Mutations in a minibinder against a Mycolicibacterium alcohol dehydrogenase GroES-like domain-containing protein

The target was an alcohol dehydrogenase GroES-like domain-containing protein from Mycolicibacterium.

Target sequence: MSEVKPTLPAQLCAGDRIHLAPLTRYALTETTREQRVAACEGPVEVIGHDRDGSRIVLRTAVFDVAVPSTVEVGRVIG

Starting binder sequence: NEDYEFEVDGEIIRVIKIELKSSGNWRVIVEFEDGEEGEFRMTLEVKSEEEVVEEIRRFFTLAARYYQKLNQ

Predicted complex (target, then binder):
Amino acid sequence: MSEVKPTLPAQLCAGDRIHLAPLTRYALTETTREQRVAACEGPVEVIGHDRDGSRIVLRTAVFDVAVPSTVEVGRVIG
Amino acid sequence: NEDYEFEVDGEIIRVIKIELKSSGNWRVIVEFEDGEEGEFRMTLEVKSEEEVVEEIRRFFTLAARYYQKLNQ
């Protein structure tokens, strides 16, 4: 069974899997209904990240978010 | 100029701007209880402000239920 480790967004790497749904308030890119549903169905793969001031832009396989650098993200282990 | 708001998991979320772009895409600004704003841009087939607000409410409701399952 997968475990979840709280992880700062700047520490996420390409290939990491995260729970994206809790970050919906930080959505950055235009979303389709399919993407919004997909984010709420399971973990999502991280593609990368970039710092934008006090926020980290997380690029993901579903949609991108601009998360405050201090907000922990649920990284799925296993 | 209607003020929309809705509640998800005990938090009141206020819609403070709804804009239909000339491209047909919707841009919505919401305000959370902590005063932070969220901007949502959506390609939707809906044609009314009420339908756009309902789409955002559903999105937050699904996300809140997902989050609740993770914590409980």
């Amino acid at each position: 069974m997968s475990e979840v480790k709280p992880t700062l967004p700047a520490q996420l790497c390409a290939g990491d899997r995260i729970h994206l749904a809790p970050l919906t308030r930080y959505a950055l890119t235009e979303t389709t209904r399919e993407q919004r549903v997909a984010a709420c169905e399971g973990p999502v793969e991280v593609i990368g990240h970039d710092r934008d001031g006090s926020r980290i832009v997380l690029r993901t396989a579903v949609f991108d978010v601009a998360v405050p650098s201090t907000v922990e993200v649920g990284r799925v282990i296993g | 100029n209607e003020d929309y708001e809705f509640e998800v998991d005990g938090e009141i979320i206020r819609v403070i701007k709804i804009e239909l772009k000339s491209s047909g895409n919707w841009r919505v600004i919401v305000e959370f209880e902590d005063g932070e704003e969220g901007e949502f841009r959506m390609t939707l087939e809906v044609k009314s402000e009420e339908e756009v607000v309902e789409e955002i409410r559903r999105f937050f409701t699904l996300a809140a239920r997902y989050y609740q399952k993770l914590n409980q």

All structures and binding outcomes described here came from computation, and none was measured.

L44R ranked far worse than the starting design. Leu44, in a binder loop, had made no consistent target contact, and with arginine there the complex could not be modelled reliably. A long cationic side chain may have fitted poorly near target Arg36, but no contacts were available to support this.

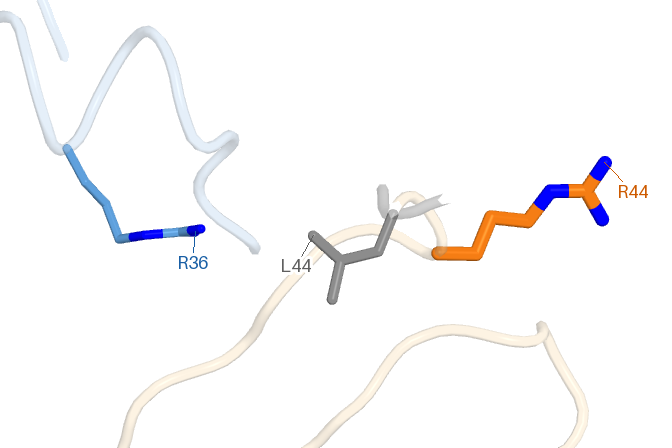
L44R near target Arg36, with the old side chain in gray, the new one in orange and the target in blue. These views use one predicted model apiece and draw its polar contacts as dashes; the text follows the consensus of the predictions, so the two can differ.

L44K+Y67R left predicted affinity about the same, and the starting design was retained. Lys44 stayed clear of the target, while Arg67 on the binder helix rested against target Pro22 as tyrosine had. The tolerance of lysine suggested that charge alone did not explain the L44R result.

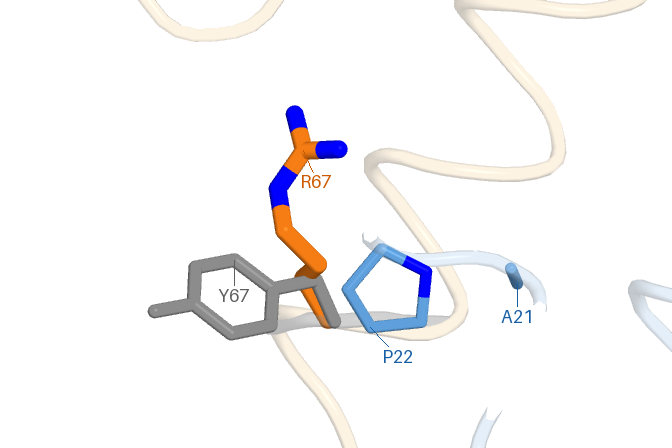
Y67R with target Ala21 and Pro22.

T43K ranked higher and became the running best. At this binder loop position, both threonine and lysine only grazed target Glu30 and Thr31. Lysine may have been attracted to the nearby carboxylate, but the contacts did not explain the gain.

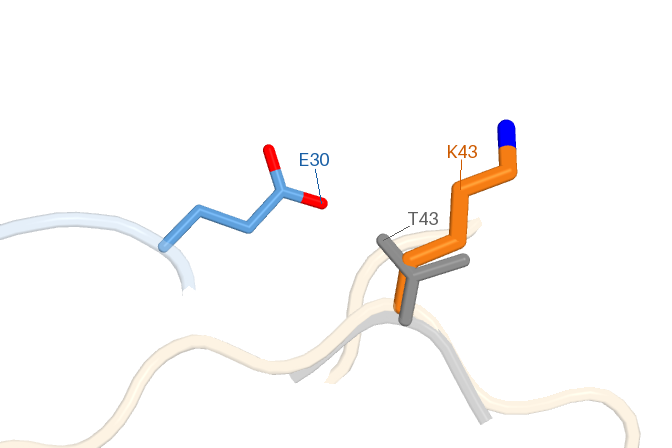
T43K beside target Glu30.

E55T+A63E was strongly disfavored by the calculation and yielded no reliable pose. On the binder helix, Glu55 had formed salt bridges with target Arg33 and Arg36, and Ala63 had sat against target Ala21 and Thr24. Glutamate may have been too large or polar for the alanine's place, although the two mutations were not separated.

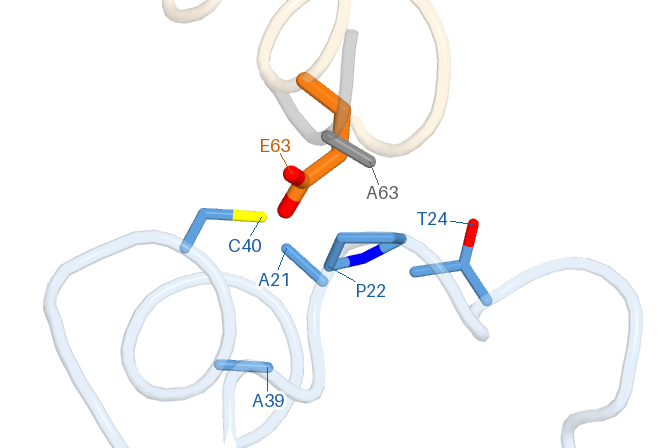
A63E, laid onto the earlier design's pose, with target Ala21, Pro22, Thr24, Ala39 and Cys40.

With E39I+L44D, predicted affinity rose, and both mutations were carried forward. Whereas Leu44 had only brushed target Arg36, Asp44 formed a salt bridge with it and a hydrogen bond to the backbone of target Arg33. Binder strand position 39 stayed in marginal contact with target Ala27, and binder Glu55 stopped packing against Arg36. The aspartate seemed the likelier contributor, since a short carboxylate can engage both an arginine and a backbone amide, but it was not tested alone.

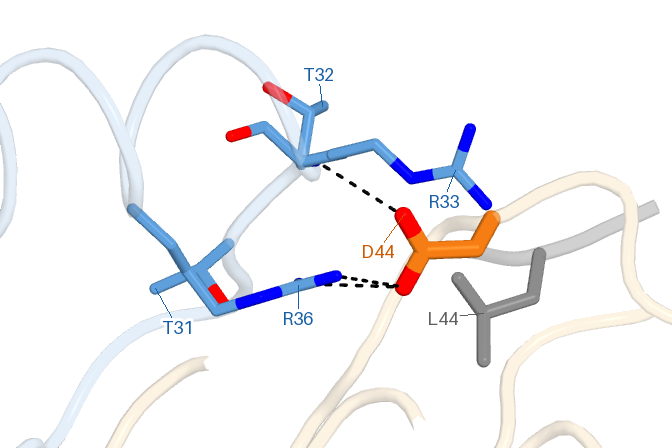
L44D with target Thr31, Thr32, Arg33 and Arg36.

L62M ranked level with the running best and was not kept. Leu62 on the binder helix had lain against target Cys40, and the longer methionine also reached target Val37. The wider hydrophobic contact brought no evident benefit.

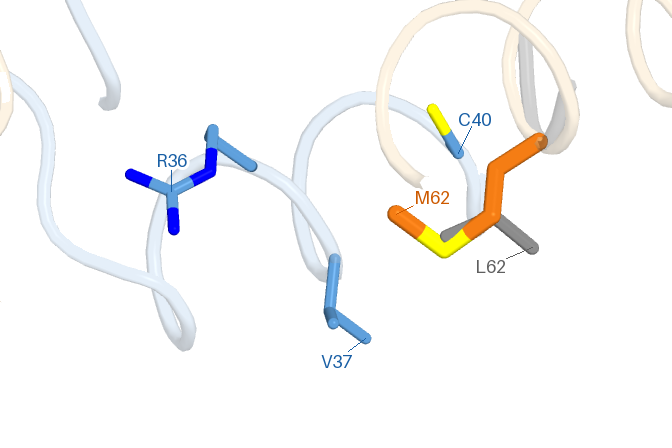
L62M with target Arg36, Val37 and Cys40.

G38D+Y66H was expected to reduce affinity greatly. Asp38, replacing a strand glycine at the edge of contact with target Arg25, formed a salt bridge to it. However, binder Asp34 lost its bridge to that arginine, binder Glu36 its bridge to target Arg55, and binder Asn25 its hydrogen bond to target Glu30. On the helix, His66 kept the tyrosine's hydrogen bond to target His19 and added one to the Cys40 backbone, but no longer reached target Ala21 or Glu41. The new contacts apparently did not repay those lost.

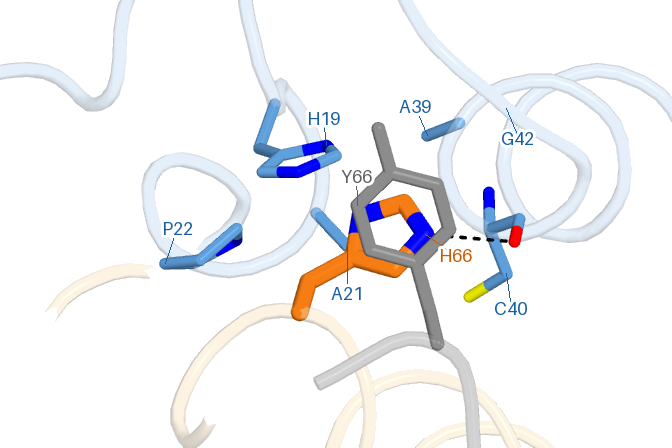
Y66H, with the old binder laid onto the new pose, among target His19, Ala21, Pro22, Cys40 and Gly42.

The calculation favored Y67T+L70I, which became the running best. Both binder helix positions kept their partners, with Thr67 against target Pro22 and Ile70 against target His19. An aromatic ring was evidently unnecessary at position 67, but the unchanged contacts left the improvement unexplained.

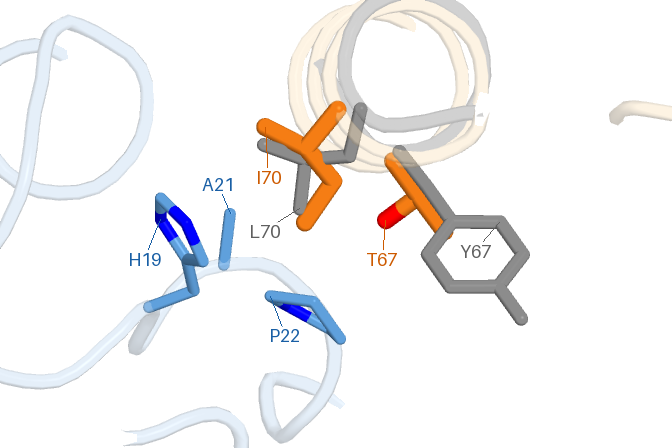
Y67T+L70I with target His19, Ala21 and Pro22.

Predicted affinity fell sharply with F32M+I39A. On the binder strands, Met32 still lay against target Arg25, and Ala39, like isoleucine, hardly met target Ala27. Binder Phe40 and Phe60, however, both lost their packing against Arg25. A flat ring at position 32 may have supported the arginine better than a flexible chain, though alanine could also have destabilized its strand.

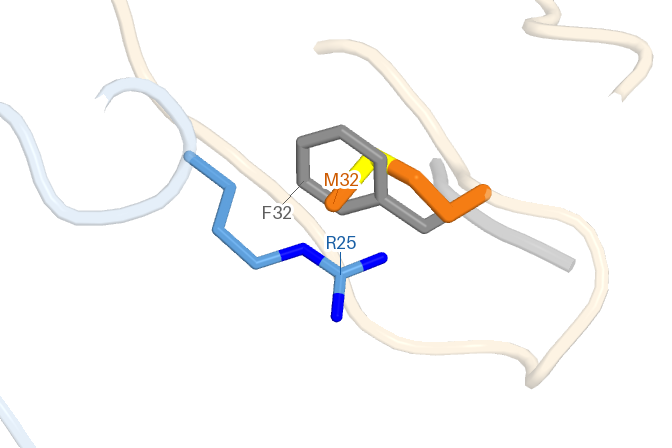
F32M beside target Arg25.

E55D+F60L was expected to enhance affinity and was adopted. Both helix positions withdrew from the target: Asp55 gave up the salt bridges to target Arg33 and Arg36, and Leu60 only skimmed target Thr24, where phenylalanine had packed against Thr24 and Arg25. Binder Phe40 also loosened from those two residues. In exchange, binder Glu11 gained a salt bridge to Arg25, and binder Arg41 settled against target Leu28 and Thr29. The smaller side chains may have let the binder seat differently.

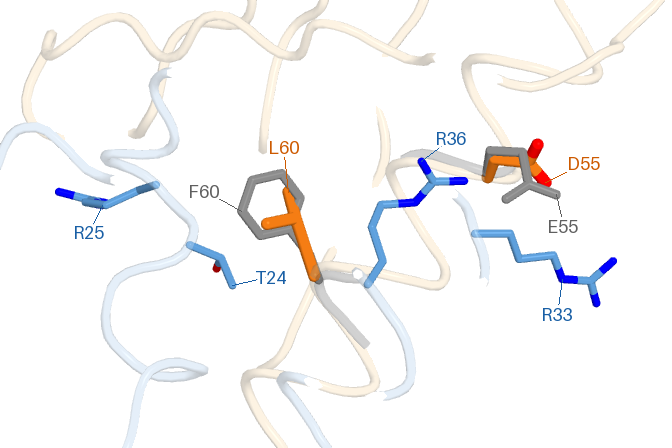
E55D+F60L with target Thr24, Arg25, Arg33 and Arg36.

F40W+L60V ranked far lower than this running best. Binder strand residue Phe40 had lightly touched target Thr24, Arg25 and Ala27, whereas tryptophan packed against Thr24 and hydrogen-bonded to its backbone. Val60 made no lasting target contact. Despite some gains elsewhere, binder Ala63 lost Thr24 and binder Lys43 lost target Thr32, so the bulky indole, the smaller valine or both may have disturbed the fit.

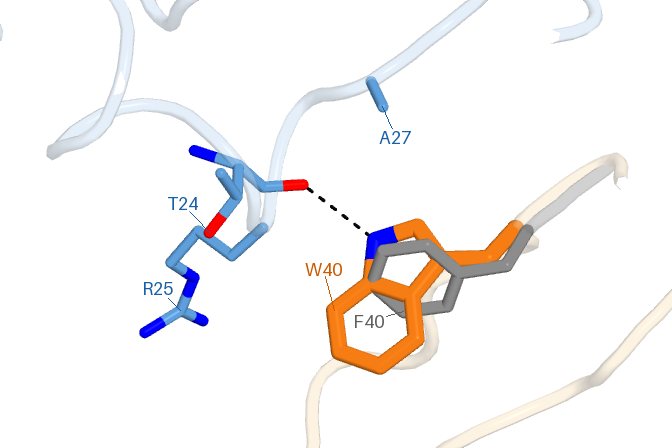
F40W with target Thr24, Arg25 and Ala27.

F32E lowered predicted affinity steeply. The glutamate replaced packing against target Arg25 with a salt bridge, but binder Glu11 lost its own bridge to that residue. Binder Glu36 also parted from target Arg55, and binder Ala63 from target Thr24. This single mutation suggested that an arginine already surrounded by carboxylates gained more from an aromatic surface than from another charge.

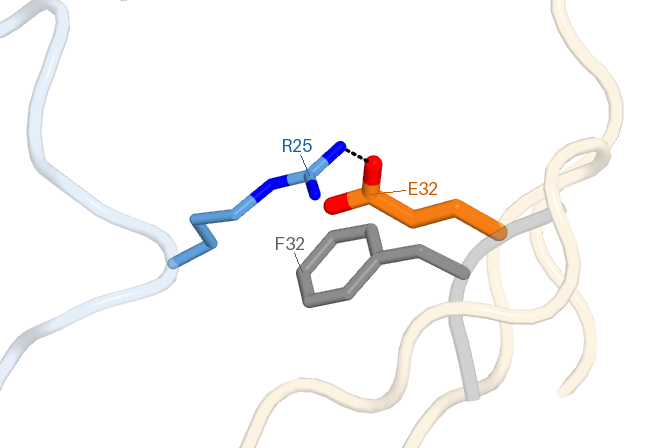
F32E beside target Arg25.

D44Q+Y66M ranked worse than the running best. Neutral Gln44 only grazed target Arg36, lacking the aspartate's salt bridge and its hold on target Thr32 and Arg33. Met66 retained target Ala21 and Cys40 but lost His19, Glu41 and Gly42. Each mutation removed a hydrogen bond, and either could have caused the decline.

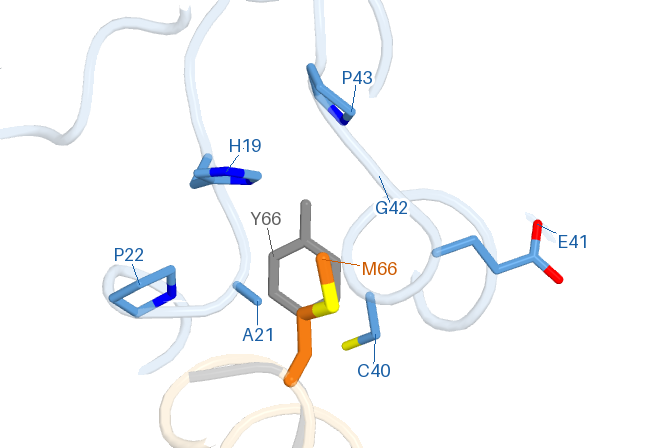
Y66M with target His19, Ala21, Pro22 and Cys40 through Pro43.

The calculation strongly disfavored N25T+Y66D. Thr25 on a binder strand preserved the asparagine's hydrogen bond to target Glu30 and added packing there. Asp66 kept only target Ala21 from the tyrosine's broad patch and lost the hydrogen bond to target His19. Removal of the ring seemed the more probable cause, and a new salt bridge from binder Lys43 to Glu30 did not compensate.

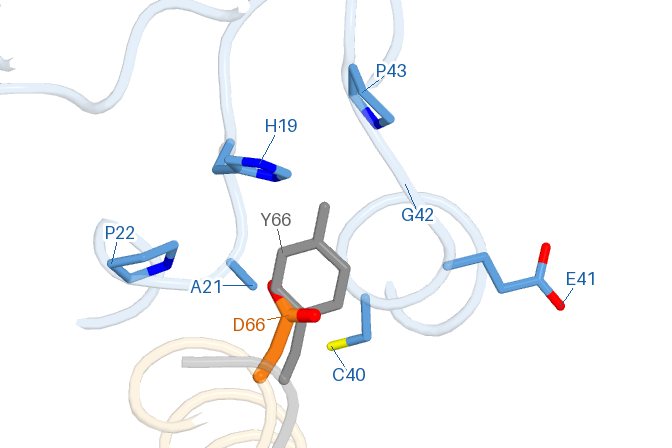
Y66D with target His19, Ala21, Pro22 and Cys40 through Pro43.

For D34W+F59Y, predicted affinity fell by a large margin. Trp34 in a binder loop forfeited the salt bridge to target Arg25 and found no other partner. On the helix, Tyr59 hydrogen-bonded to target Thr24 and still met Arg36 and Cys40, but lost target Phe63. The bridge from binder Glu36 to target Arg55 also disappeared. Both the missing charge and a hydroxyl in a partly nonpolar site may have been costly.

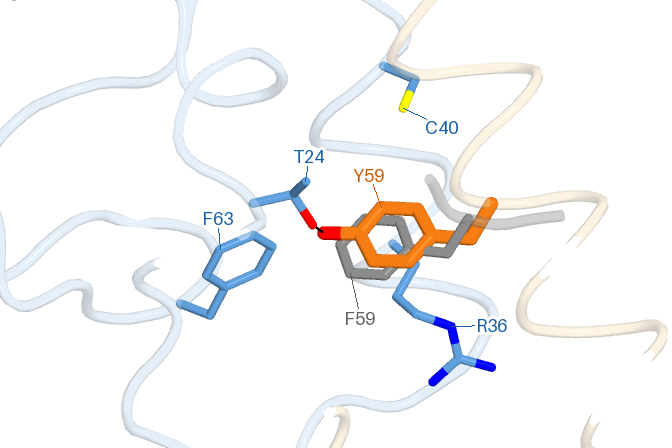
F59Y with target Thr24, Arg36, Cys40 and Phe63.

D34T+I70E was expected to reduce affinity. Thr34 could not keep the aspartate's salt bridge to target Arg25, while Glu70 stayed against target His19 and added a hydrogen bond to it. As in the preceding mutant, loss of the acid at position 34 was a plausible cause, though it was not isolated.

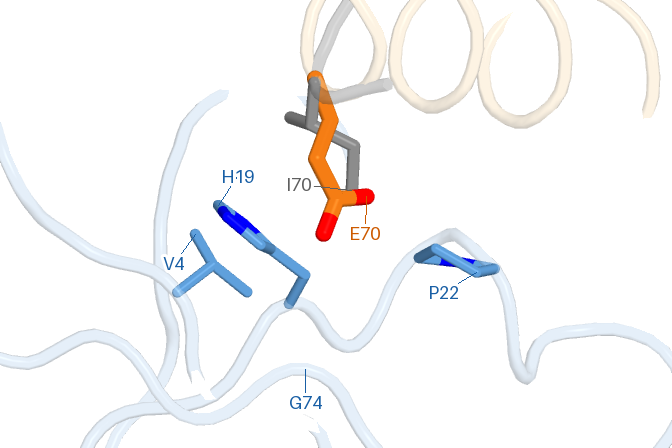
I70E with target Val4, His19, Pro22 and Gly74.

D44W+Y66W ranked far worse. Trp44 lost all of the aspartate's contacts with target Thr32, Arg33 and Arg36. Despite its size, Trp66 reached only target Ala21 and Cys40 and made no hydrogen bond to His19. Binder Glu36, Arg41 and Phe59 also lost contacts, suggesting that the added bulk unsettled the wider interface.

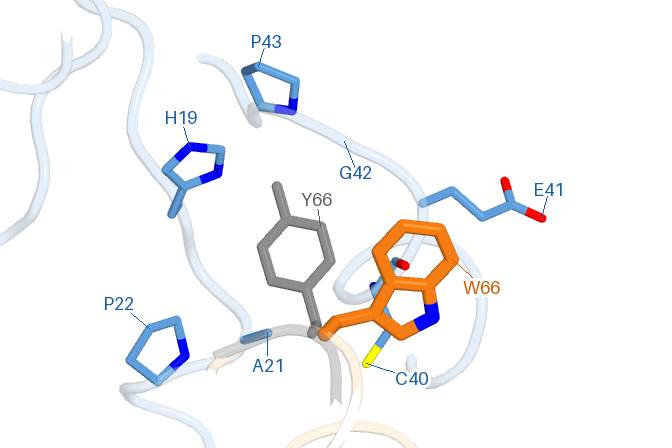
Y66W with target His19, Ala21, Pro22 and Cys40 through Pro43.

E36D left the ranking essentially unchanged and was not adopted. The shorter acid on the binder strand kept the salt bridge to target Arg25 but not the one to target Arg55, which therefore appeared dispensable.

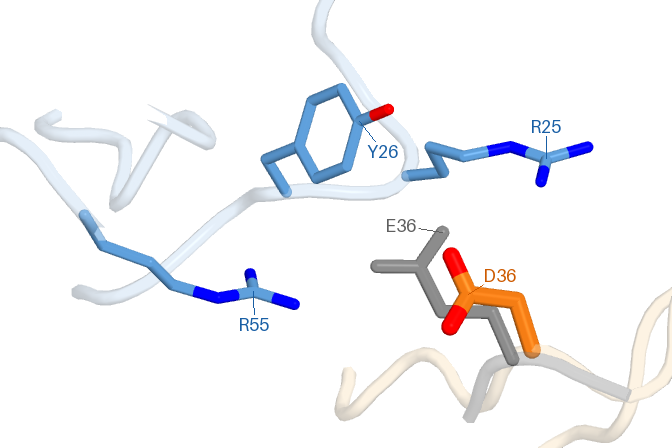
E36D with target Arg25, Tyr26 and Arg55.

I39F+Y66H ranked lower than the running best. Phe39, like isoleucine, scarcely reached target Ala27. His66 packed against target Ala21, Cys40 and Glu41 and hydrogen-bonded to the Cys40 backbone, but lost His19 and Gly42. Binder Glu36 also lost its bridge to target Arg25. Histidine again seemed an incomplete substitute for tyrosine, although it was never tested alone.

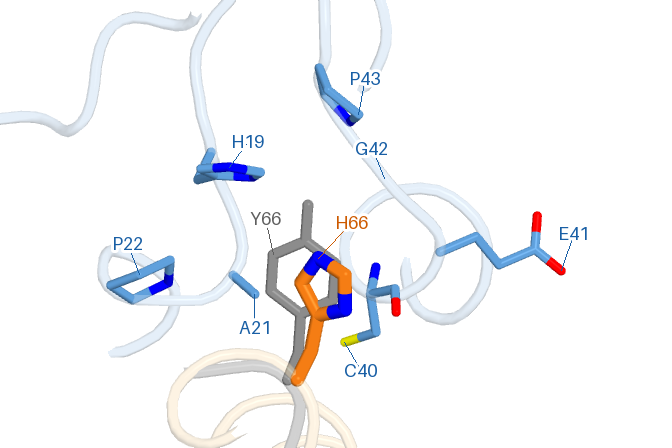
Y66H with target His19, Ala21, Pro22 and Cys40 through Pro43.

The best design overall carried E39I+T43K+L44D+E55D+F60L+Y67T+L70I. It ranked far better than the starting design, and its interface was predicted with confidence.

Final binder sequence: NEDYEFEVDGEIIRVIKIELKSSGNWRVIVEFEDGEEGIFRMKDEVKSEEEVVEDIRRFLTLAARYTQKINQ

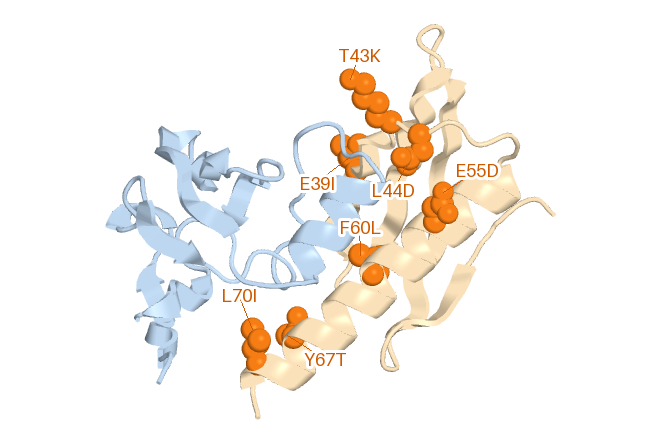
The final complex, with the target in pale blue, the binder in pale orange and the side chains that differ from the start as orange spheres.

Taken together, the predictions favored a binder that engaged three parts of the target. Along the binder helix, they favored tyrosine at position 66, hydrogen-bonded to target His19 and covering Ala21 and Cys40 through Gly42. Beside it, they favored phenylalanine at 59, against target Thr24, Arg36, Cys40 and Phe63, and a small residue at 63. Around target Arg25, they favored the ring of binder Phe32 with acids at positions 11, 34 and 36. Along target Leu28 through Arg36, the favored design used binder Arg41 and Lys43 for backbone hydrogen bonds and packing, and Asp44 to join target Arg33 and Arg36. Binder positions 62 and 67 were more permissive.

The calculation disfavored glutamate at binder position 32 and arginine at 44. On the weaker evidence of paired mutations, it also argued against replacing Tyr66, removing the acids at 34 or 44, adding acids at 38 or 63, and introducing tryptophan at 40 or tyrosine at 59. A new hydrogen bond or salt bridge often failed to raise predicted affinity when established contacts were lost in the same mutant.